# Side-chain swaps in a minibinder against a bacterial ribosomal subunit interface protein

A site made largely of loops poses an awkward chemical problem: its polar side chains and exposed backbone are already well served by water, so a binder has to offer them something better. The site on this target, a bacterial ribosomal subunit interface protein, mixed such groups with prolines and aromatic rings. The binder was a 79-residue minibinder that faced it with its first and third helices.

Target sequence: MNISFTSRHFDASENLKEFSKGSVEKLEHFYDRIVSCDIVLEPTSDPKYPQKAELILKVPRKVIAVNEKAESYEKAISVAVDVATRQLKRYKQKLQEVH

Starting binder sequence: SIRARLFREAEAVVAALYEMVESGEYTPEELLALVRRLRSLIRRYKAVGGDASQLEGSLRWNERQHRQAVREKRRGLFQ

Co-folded model of the target and the binder:
Amino acid sequence: MNISFTSRHFDASENLKEFSKGSVEKLEHFYDRIVSCDIVLEPTSDPKYPQKAELILKVPRKVIAVNEKAESYEKAISVAVDVATRQLKRYKQKLQEVH
Amino acid sequence: SIRARLFREAEAVVAALYEMVESGEYTPEELLALVRRLRSLIRRYKAVGGDASQLEGSLRWNERQHRQAVREKRRGLFQ
């Protein structure tokens, strides 16, 4: 799986980059045919949930996009991975239902 | 707490910077004013034990945007 990391409107620390990529790598445990995942982090205009994460997963025949915001990038990423995991499981189930 | 208040104020400035840059409707002076406010809040936040690593990333990014805005204004005056 190819993983890309982009921060918009801020310079991400190395620790944040490593955390982000490591969190996304866990998705391969649920589906080993993921082509790529783009990680996009950026601020929000909401001071209560100031930090947003987007995951864009390319799988065969589909793009799965997840957006989450939280008090920290790490929390936003963790929730986004949980949501992406659920979407991957549904995608796998639909593949098994076709023939 | 003073630390939590300073963090919230710094994040509010980050949000204002985000909106300003996204709109594209600002002068270098307007951007610099928010950059200076963020820098001051980060300094105070660190002085009370705050972890400013992400806020410093926002500051560095917006400092570069300010320098770029100054360069573009100068280029427009000479072209």

Every structure and effect described here came from computational prediction, and none was measured. Each step altered the working design, meaning the best binder so far, and all swapped residues were the binder's.

## Step 1. Positions 55 and 58

Relative to the starting design, phenylalanine in place of Leu55 with glutamine in place of Ser58 was predicted to strongly disfavor complex formation. On helix 3, Leu55 had made no lasting target contact, while Ser58 had grazed target His9, Phe10 and Asp11. The variant could not be placed reliably on the target. Crowding was plausible, but neither swap could be singled out, and both were dropped.

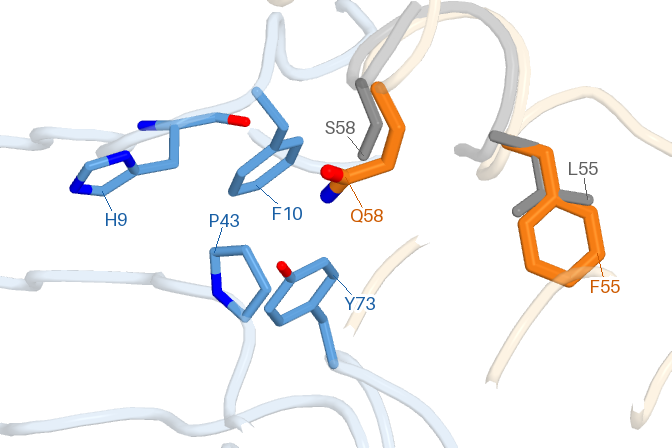
Phenylalanine in place of Leu55 and glutamine in place of Ser58 near target His9, Phe10, Pro43 and Tyr73, with old side chains gray, new ones orange and target residues blue. The close-ups each come from a single predicted structure, whose polar contacts are dashed; the text counts only contacts that most of the models share.

## Step 2. Position 18

With asparagine in place of Tyr18, predicted affinity fell far below that of the working design. From helix 1, the tyrosine had rested against target His9 and hydrogen-bonded to target Glu42. Asparagine, probably too short to span both partners, gave no dependable binding mode. Tyr18 stayed.

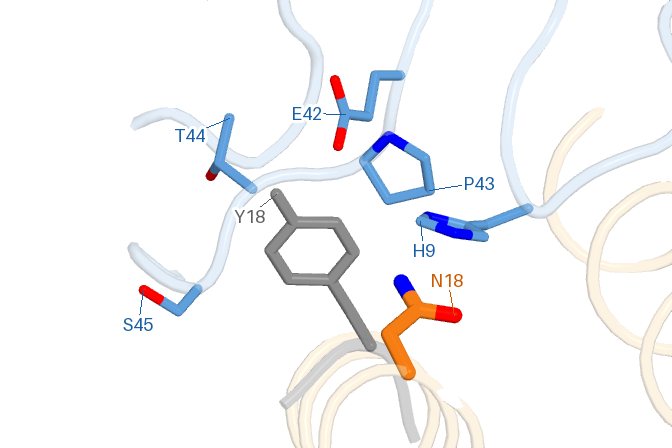
Asparagine in place of Tyr18, with target His9 and Glu42 through Ser45.

## Step 3. Position 19

Proline in place of Glu19 gave a severely impaired binder in the prediction. The glutamate had lain against target Ser45, whereas the variant found no settled position. Proline lacks a backbone amide hydrogen and may have distorted helix 1, so more than one contact was probably at stake. The swap was discarded.

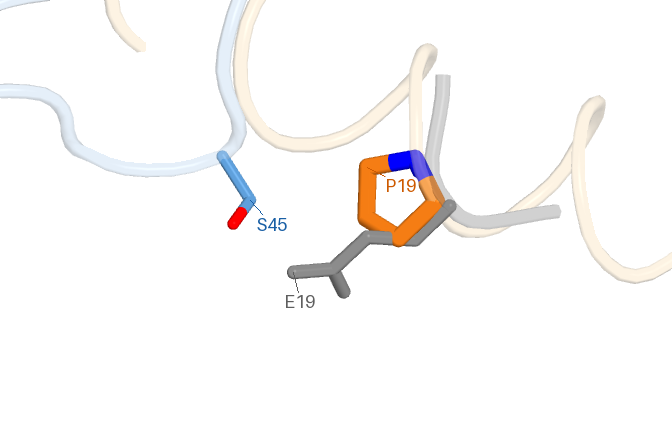
Proline in place of Glu19, beside target Ser45.

## Step 4. Position 58

Compared with the working design, asparagine in place of Ser58 was predicted to disfavor complex formation. Where serine had only brushed the target loop, asparagine pressed against target Phe10, and binder Tyr18 gained packing with target Pro43, Thr44 and Ser45. The added contacts brought no benefit, perhaps because the larger side chain shifted how the binder sat. Ser58 was retained.

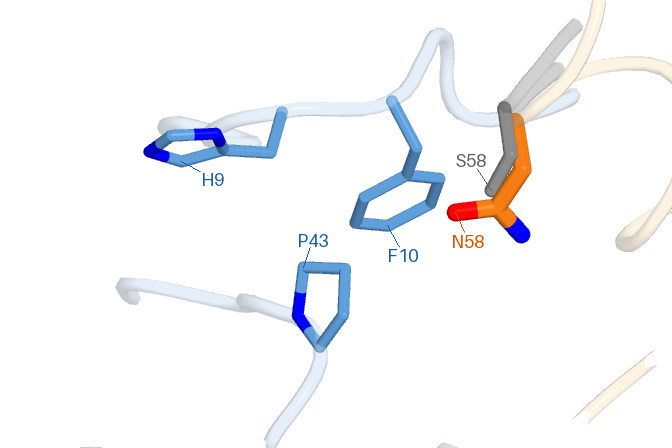
Asparagine in place of Ser58, with target His9, Phe10 and Pro43.

## Step 5. Positions 15 and 18

Leucine in place of Ala15 with asparagine in place of Tyr18 caused a steep decline in computed affinity. Ala15 had touched target Ser45, and Tyr18 had linked target His9 and Glu42, but no credible complex emerged for the variant. Asn18 alone had been very damaging in step 2, so the result showed only that leucine did not rescue it. Neither was kept.

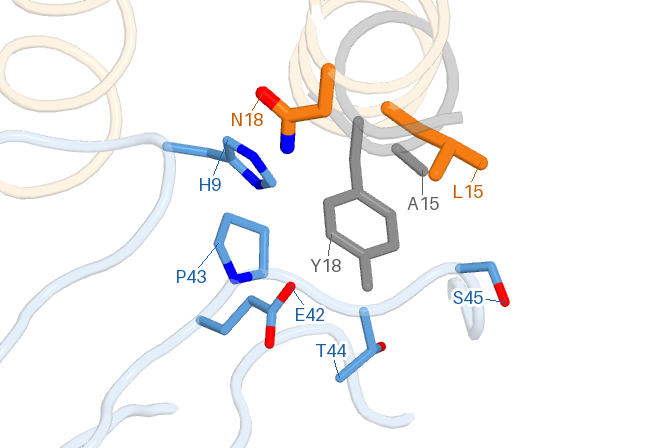
Leucine in place of Ala15 and asparagine in place of Tyr18, with target His9 and Glu42 through Ser45.

## Step 6. Position 61

For asparagine in place of Trp61, the modelled verdict was a greatly impaired binder. The indole on helix 3 had packed against target His9 and Phe10, and without it the binder's placement became uncertain. A small amide presumably could not cover those two rings. Trp61 remained.

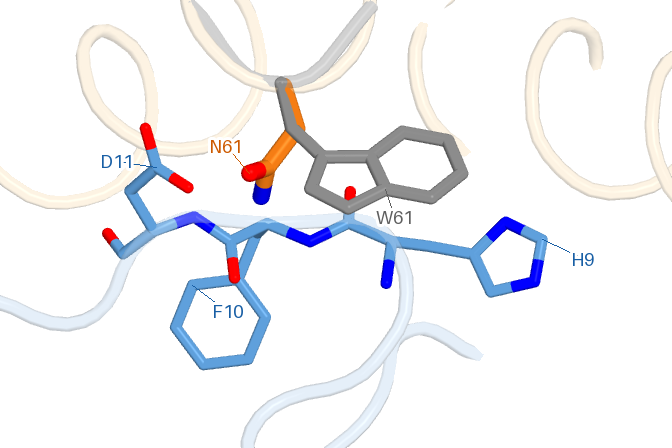
Asparagine in place of Trp61, overlaid on the earlier design's pose beside target His9, Phe10 and Asp11.

## Step 7. Positions 54 and 57

Isoleucine in place of Gln54 with glutamine in place of Gly57 was predicted to heavily disfavor complex formation. Gln54 had skimmed several target residues, including Ser13, Leu16 and Tyr73, and Gly57 had formed a backbone-to-backbone hydrogen bond with target Asp11. The variant had no trustworthy docking. A side chain at 57 may have blocked that close approach, although the two effects were not separated. Both swaps were set aside.

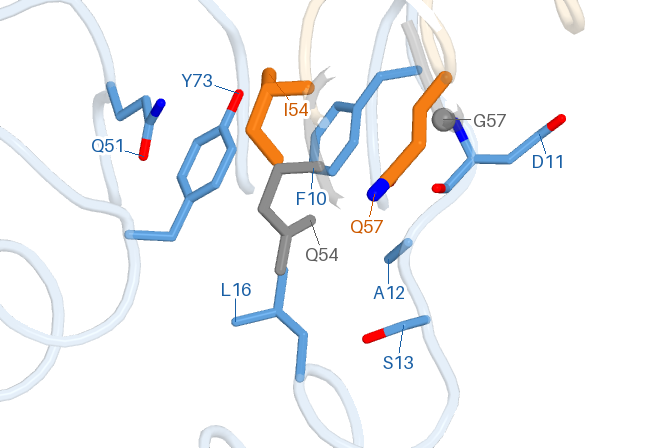
Isoleucine in place of Gln54 and glutamine in place of Gly57, with target residues including Asp11, Ser13, Leu16 and Tyr73.

## Step 8. Position 53

With glutamate in place of Ser53, predicted affinity improved over the working design. The serine on helix 3 had lacked a regular partner, whereas glutamate packed against target Ser13 and hydrogen-bonded to it. Its extra length apparently brought a good hydrogen-bond acceptor within reach. Glu53 entered the working design.

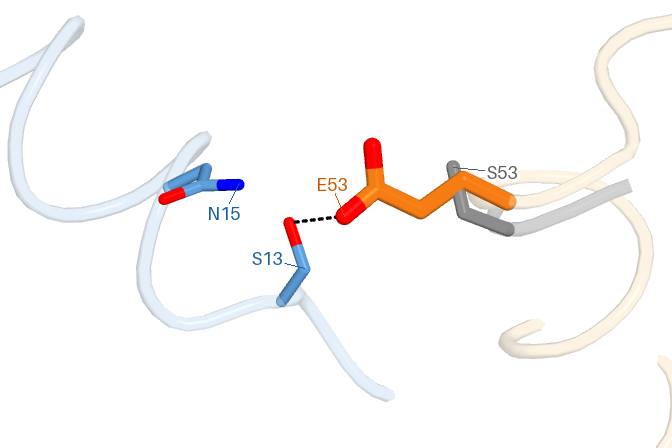
Glutamate in place of Ser53, with target Ser13 and Asn15.

## Step 9. Position 77

Arginine in place of Leu77 yielded an essentially equivalent binder in the prediction. Neither residue at this loop position engaged the target consistently. Binder Trp61 picked up packing with target Asp11, to no evident advantage, and Leu77 stayed.

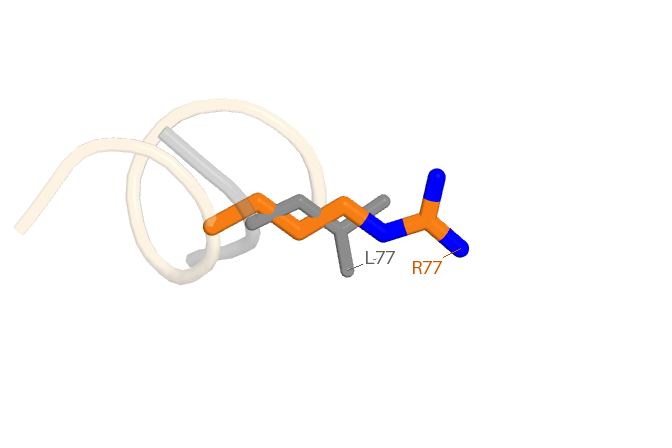
Arginine in place of Leu77, with no target residue near enough to draw.

## Step 10. Position 61

Relative to the working design, aspartate in place of Trp61 was predicted to sharply disfavor complex formation. No well-defined arrangement replaced the indole's packing on target His9 and Phe10. Repulsion from target Asp11 was possible, but neutral asparagine had also fared badly, making lost ring surface the simpler inference. The swap was rejected.

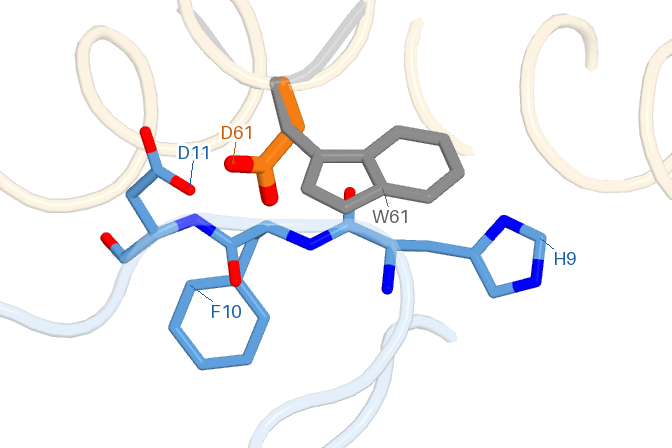
Aspartate in place of Trp61, overlaid on the earlier design's pose with target His9, Phe10 and Asp11.

## Step 11. Positions 53 and 58

Serine in place of Glu53 with glutamine in place of Ser58 brought a large decline in computed affinity. The pair removed a partner of target Ser13 and added bulk beside target His9 and Phe10, leaving the complex unresolved. The loss exceeded the gain of step 8, which implicated Gln58 and fitted a shortage of room there. The working design was unchanged.

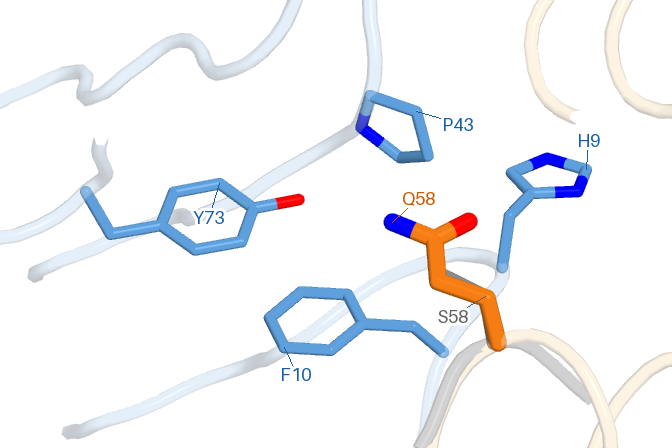
Glutamine in place of Ser58, with target His9, Phe10, Pro43 and Tyr73.

## Step 12. Positions 11 and 19

For asparagine in place of Glu11 with threonine in place of Glu19, the modelled verdict was an improved binder. On helix 1, Asn11 kept the packing against target Pro50 but lost the hydrogen bond to target Gln51, and Thr19 gave up steady contact with target Ser45. Binder Trp61 gained packing with target Asp11.

These contacts did not readily explain the gain. Shedding two negative charges near a site bearing acidic residues may have helped, but neither swap was tested alone. Both were carried forward.

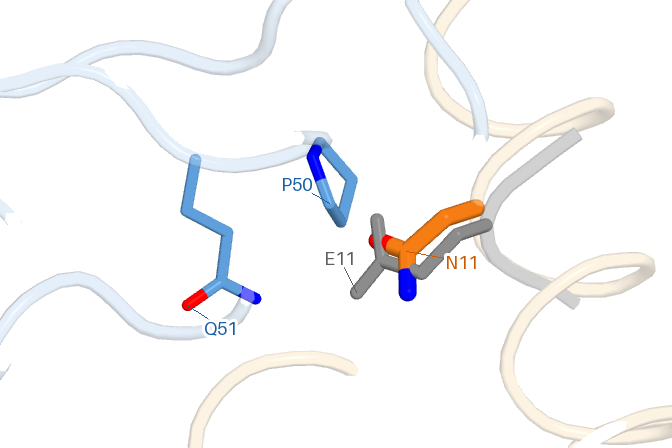
Asparagine in place of Glu11, with target Pro50 and Gln51.

## Step 13. Positions 54 and 61

Leucine in place of Gln54 with lysine in place of Trp61 was predicted to strongly disfavor complex formation. In the working design, Gln54 by then hydrogen-bonded to target Ser13 and lay against target Leu16 and Tyr73, while Trp61 covered target His9, Phe10 and Asp11. The variant could not be positioned with confidence. Earlier swaps made the missing indole a likely cause, though leucine's share was unknown. Both were dropped.

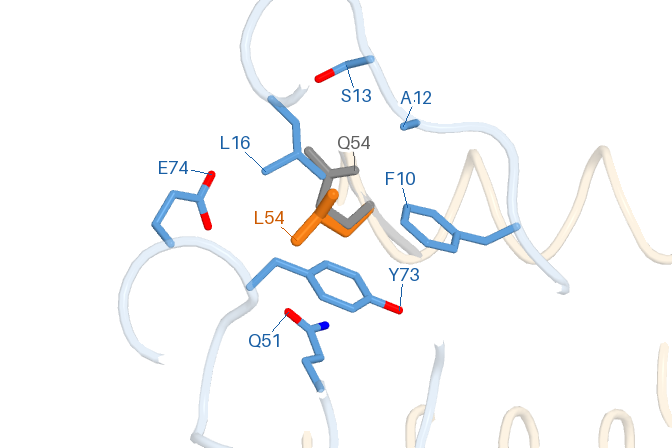
Leucine in place of Gln54, overlaid on the earlier design's pose among target residues including Ser13, Leu16 and Tyr73.

## Step 14. Positions 73 and 77

With arginine in place of both Lys73 and Leu77, predicted affinity hardly departed from that of the working design. These positions, on helix 3 and the following loop, had no stable target contact before or after. Binder Phe7 gained packing against target Pro50 without apparent benefit, and neither swap was adopted.

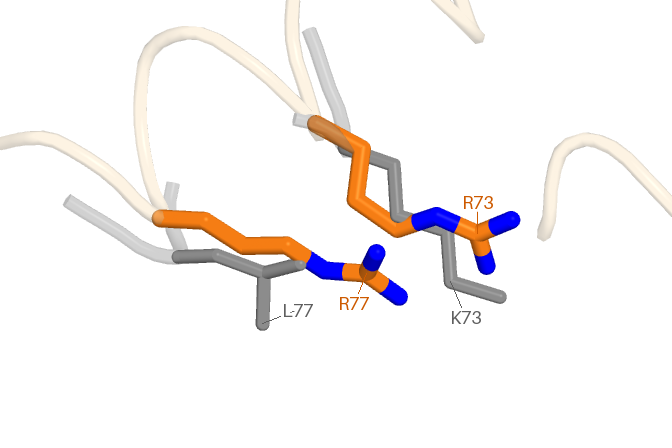
Arginine in place of Lys73 and Leu77, with no target residue close enough to show.

## Step 15. Positions 8 and 15

Tyrosine in place of Arg8 with glutamine in place of Ala15 was modelled as a roughly equivalent binder. Tyr8 settled against target Pro47, which arginine had only grazed. Gln15 kept the packing with target Ser45 and added a hydrogen bond to its backbone. The new contacts may merely have repaid the cost of displacing water and ordering side chains. Neither swap was kept.

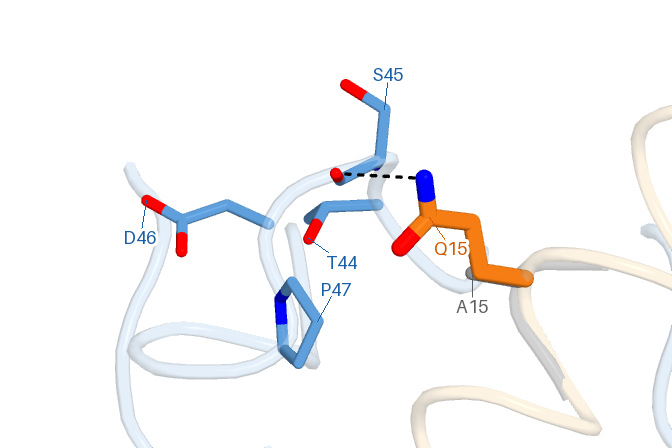
Glutamine in place of Ala15, with target Thr44, Ser45, Asp46 and Pro47.

## Step 16. Position 54

Glutamate in place of Gln54 was predicted to leave complex formation largely unaffected. It preserved the hydrogen bond to target Ser13 and the packing with target Leu16 and Tyr73, and added a bond to the Ser13 backbone. Meanwhile, binder Trp61 lost its contact with target Asp11. Shape seemed to matter more than charge at 54, and glutamine stayed.

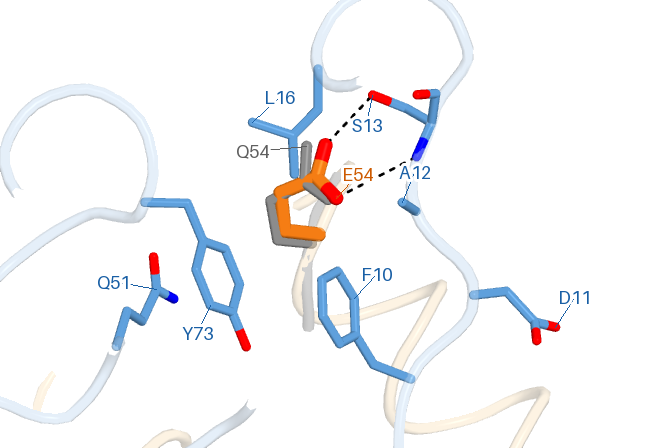
Glutamate in place of Gln54, with target residues including Ser13, Leu16 and Tyr73.

## Step 17. Position 15

With glycine in place of Ala15, computed affinity stayed about level. Alanine had rested on target Ser45, whereas glycine only brushed target Thr44 and Ser45. Together with step 15, this suggested that the methyl contact contributed little. Ala15 was retained.

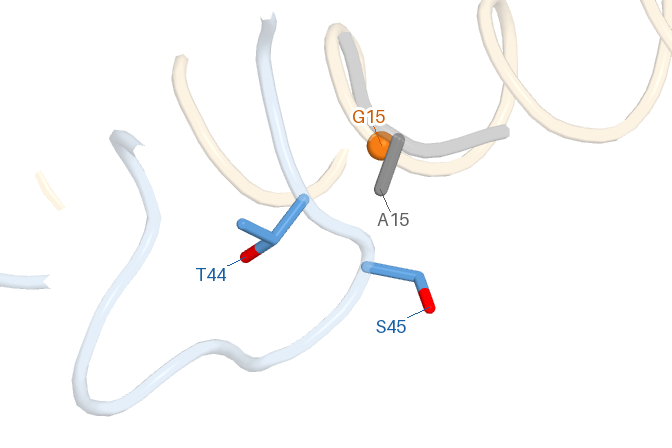
Glycine in place of Ala15, beside target Thr44 and Ser45.

## Step 18. Position 18

For lysine in place of Tyr18, the predicted verdict was an improved binder. Tyrosine had packed against target His9, Glu42 and Pro43 and hydrogen-bonded to Glu42. Lysine kept the His9 packing, formed a salt bridge with Glu42 and hydrogen-bonded to the Pro43 backbone. Given asparagine's poor showing, the position appeared to need reach more than a ring, and to reward a positive tip. Lys18 was carried forward.

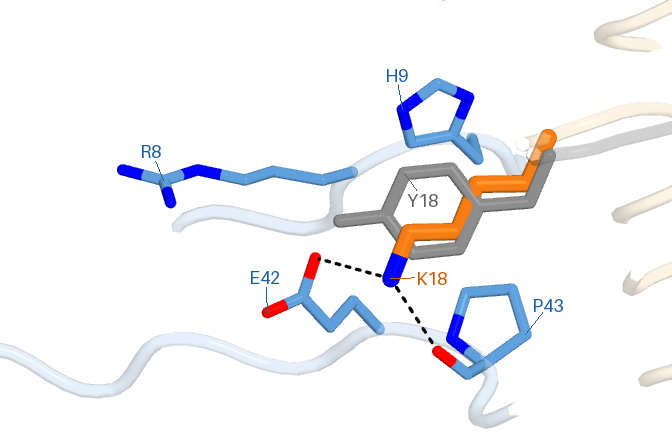
Lysine in place of Tyr18, with target Arg8, His9, Glu42 and Pro43.

## The resulting design

The best design of the series combined Asn11, Lys18, Thr19 and Glu53. It was predicted to bind far better than the start, with a confidently modelled interface.

Final binder sequence: SIRARLFREANAVVAALKTMVESGEYTPEELLALVRRLRSLIRRYKAVGGDAEQLEGSLRWNERQHRQAVREKRRGLFQ

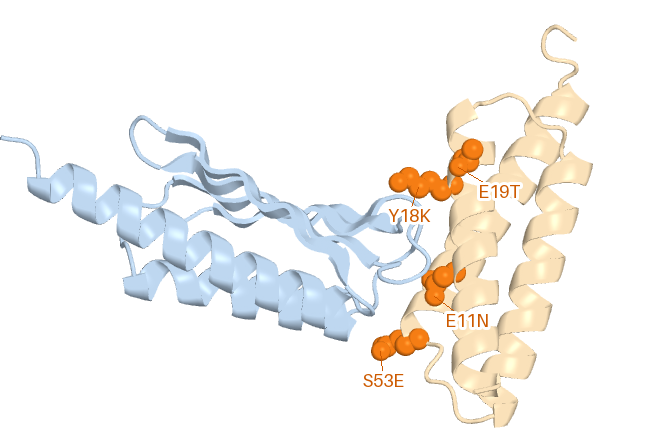
The whole final complex, with the target pale blue, the binder pale orange and side chains that differ from the start as orange spheres.

## What this target wanted from a binder

The predictions favored two anchors around target His9: a broad aromatic side chain at binder position 61, also covering target Phe10, and a long one at 18, preferably positive, reaching target Glu42. They also favored glutamate at 53 for target Ser13, glutamine or glutamate at 54 against target Leu16 and Tyr73, and a small serine at 58. Neutral Asn11 and Thr19 were preferred, as a pair, over two glutamates.

In the final model, binder Gly57 and Arg64 held target Asp11 through a backbone hydrogen bond and a salt bridge, binder Val14 met target Pro43, and binder Val21 and Glu22 met target His9. None of these was varied alone.

The predictions argued against short polar residues at 18 or 61, larger side chains at 58, proline at 19 and, less certainly, bulk at 57. Apart from one variant that also carried Asn18, swaps at 8, 15, 73 and 77 made little predicted difference, even when they added contacts.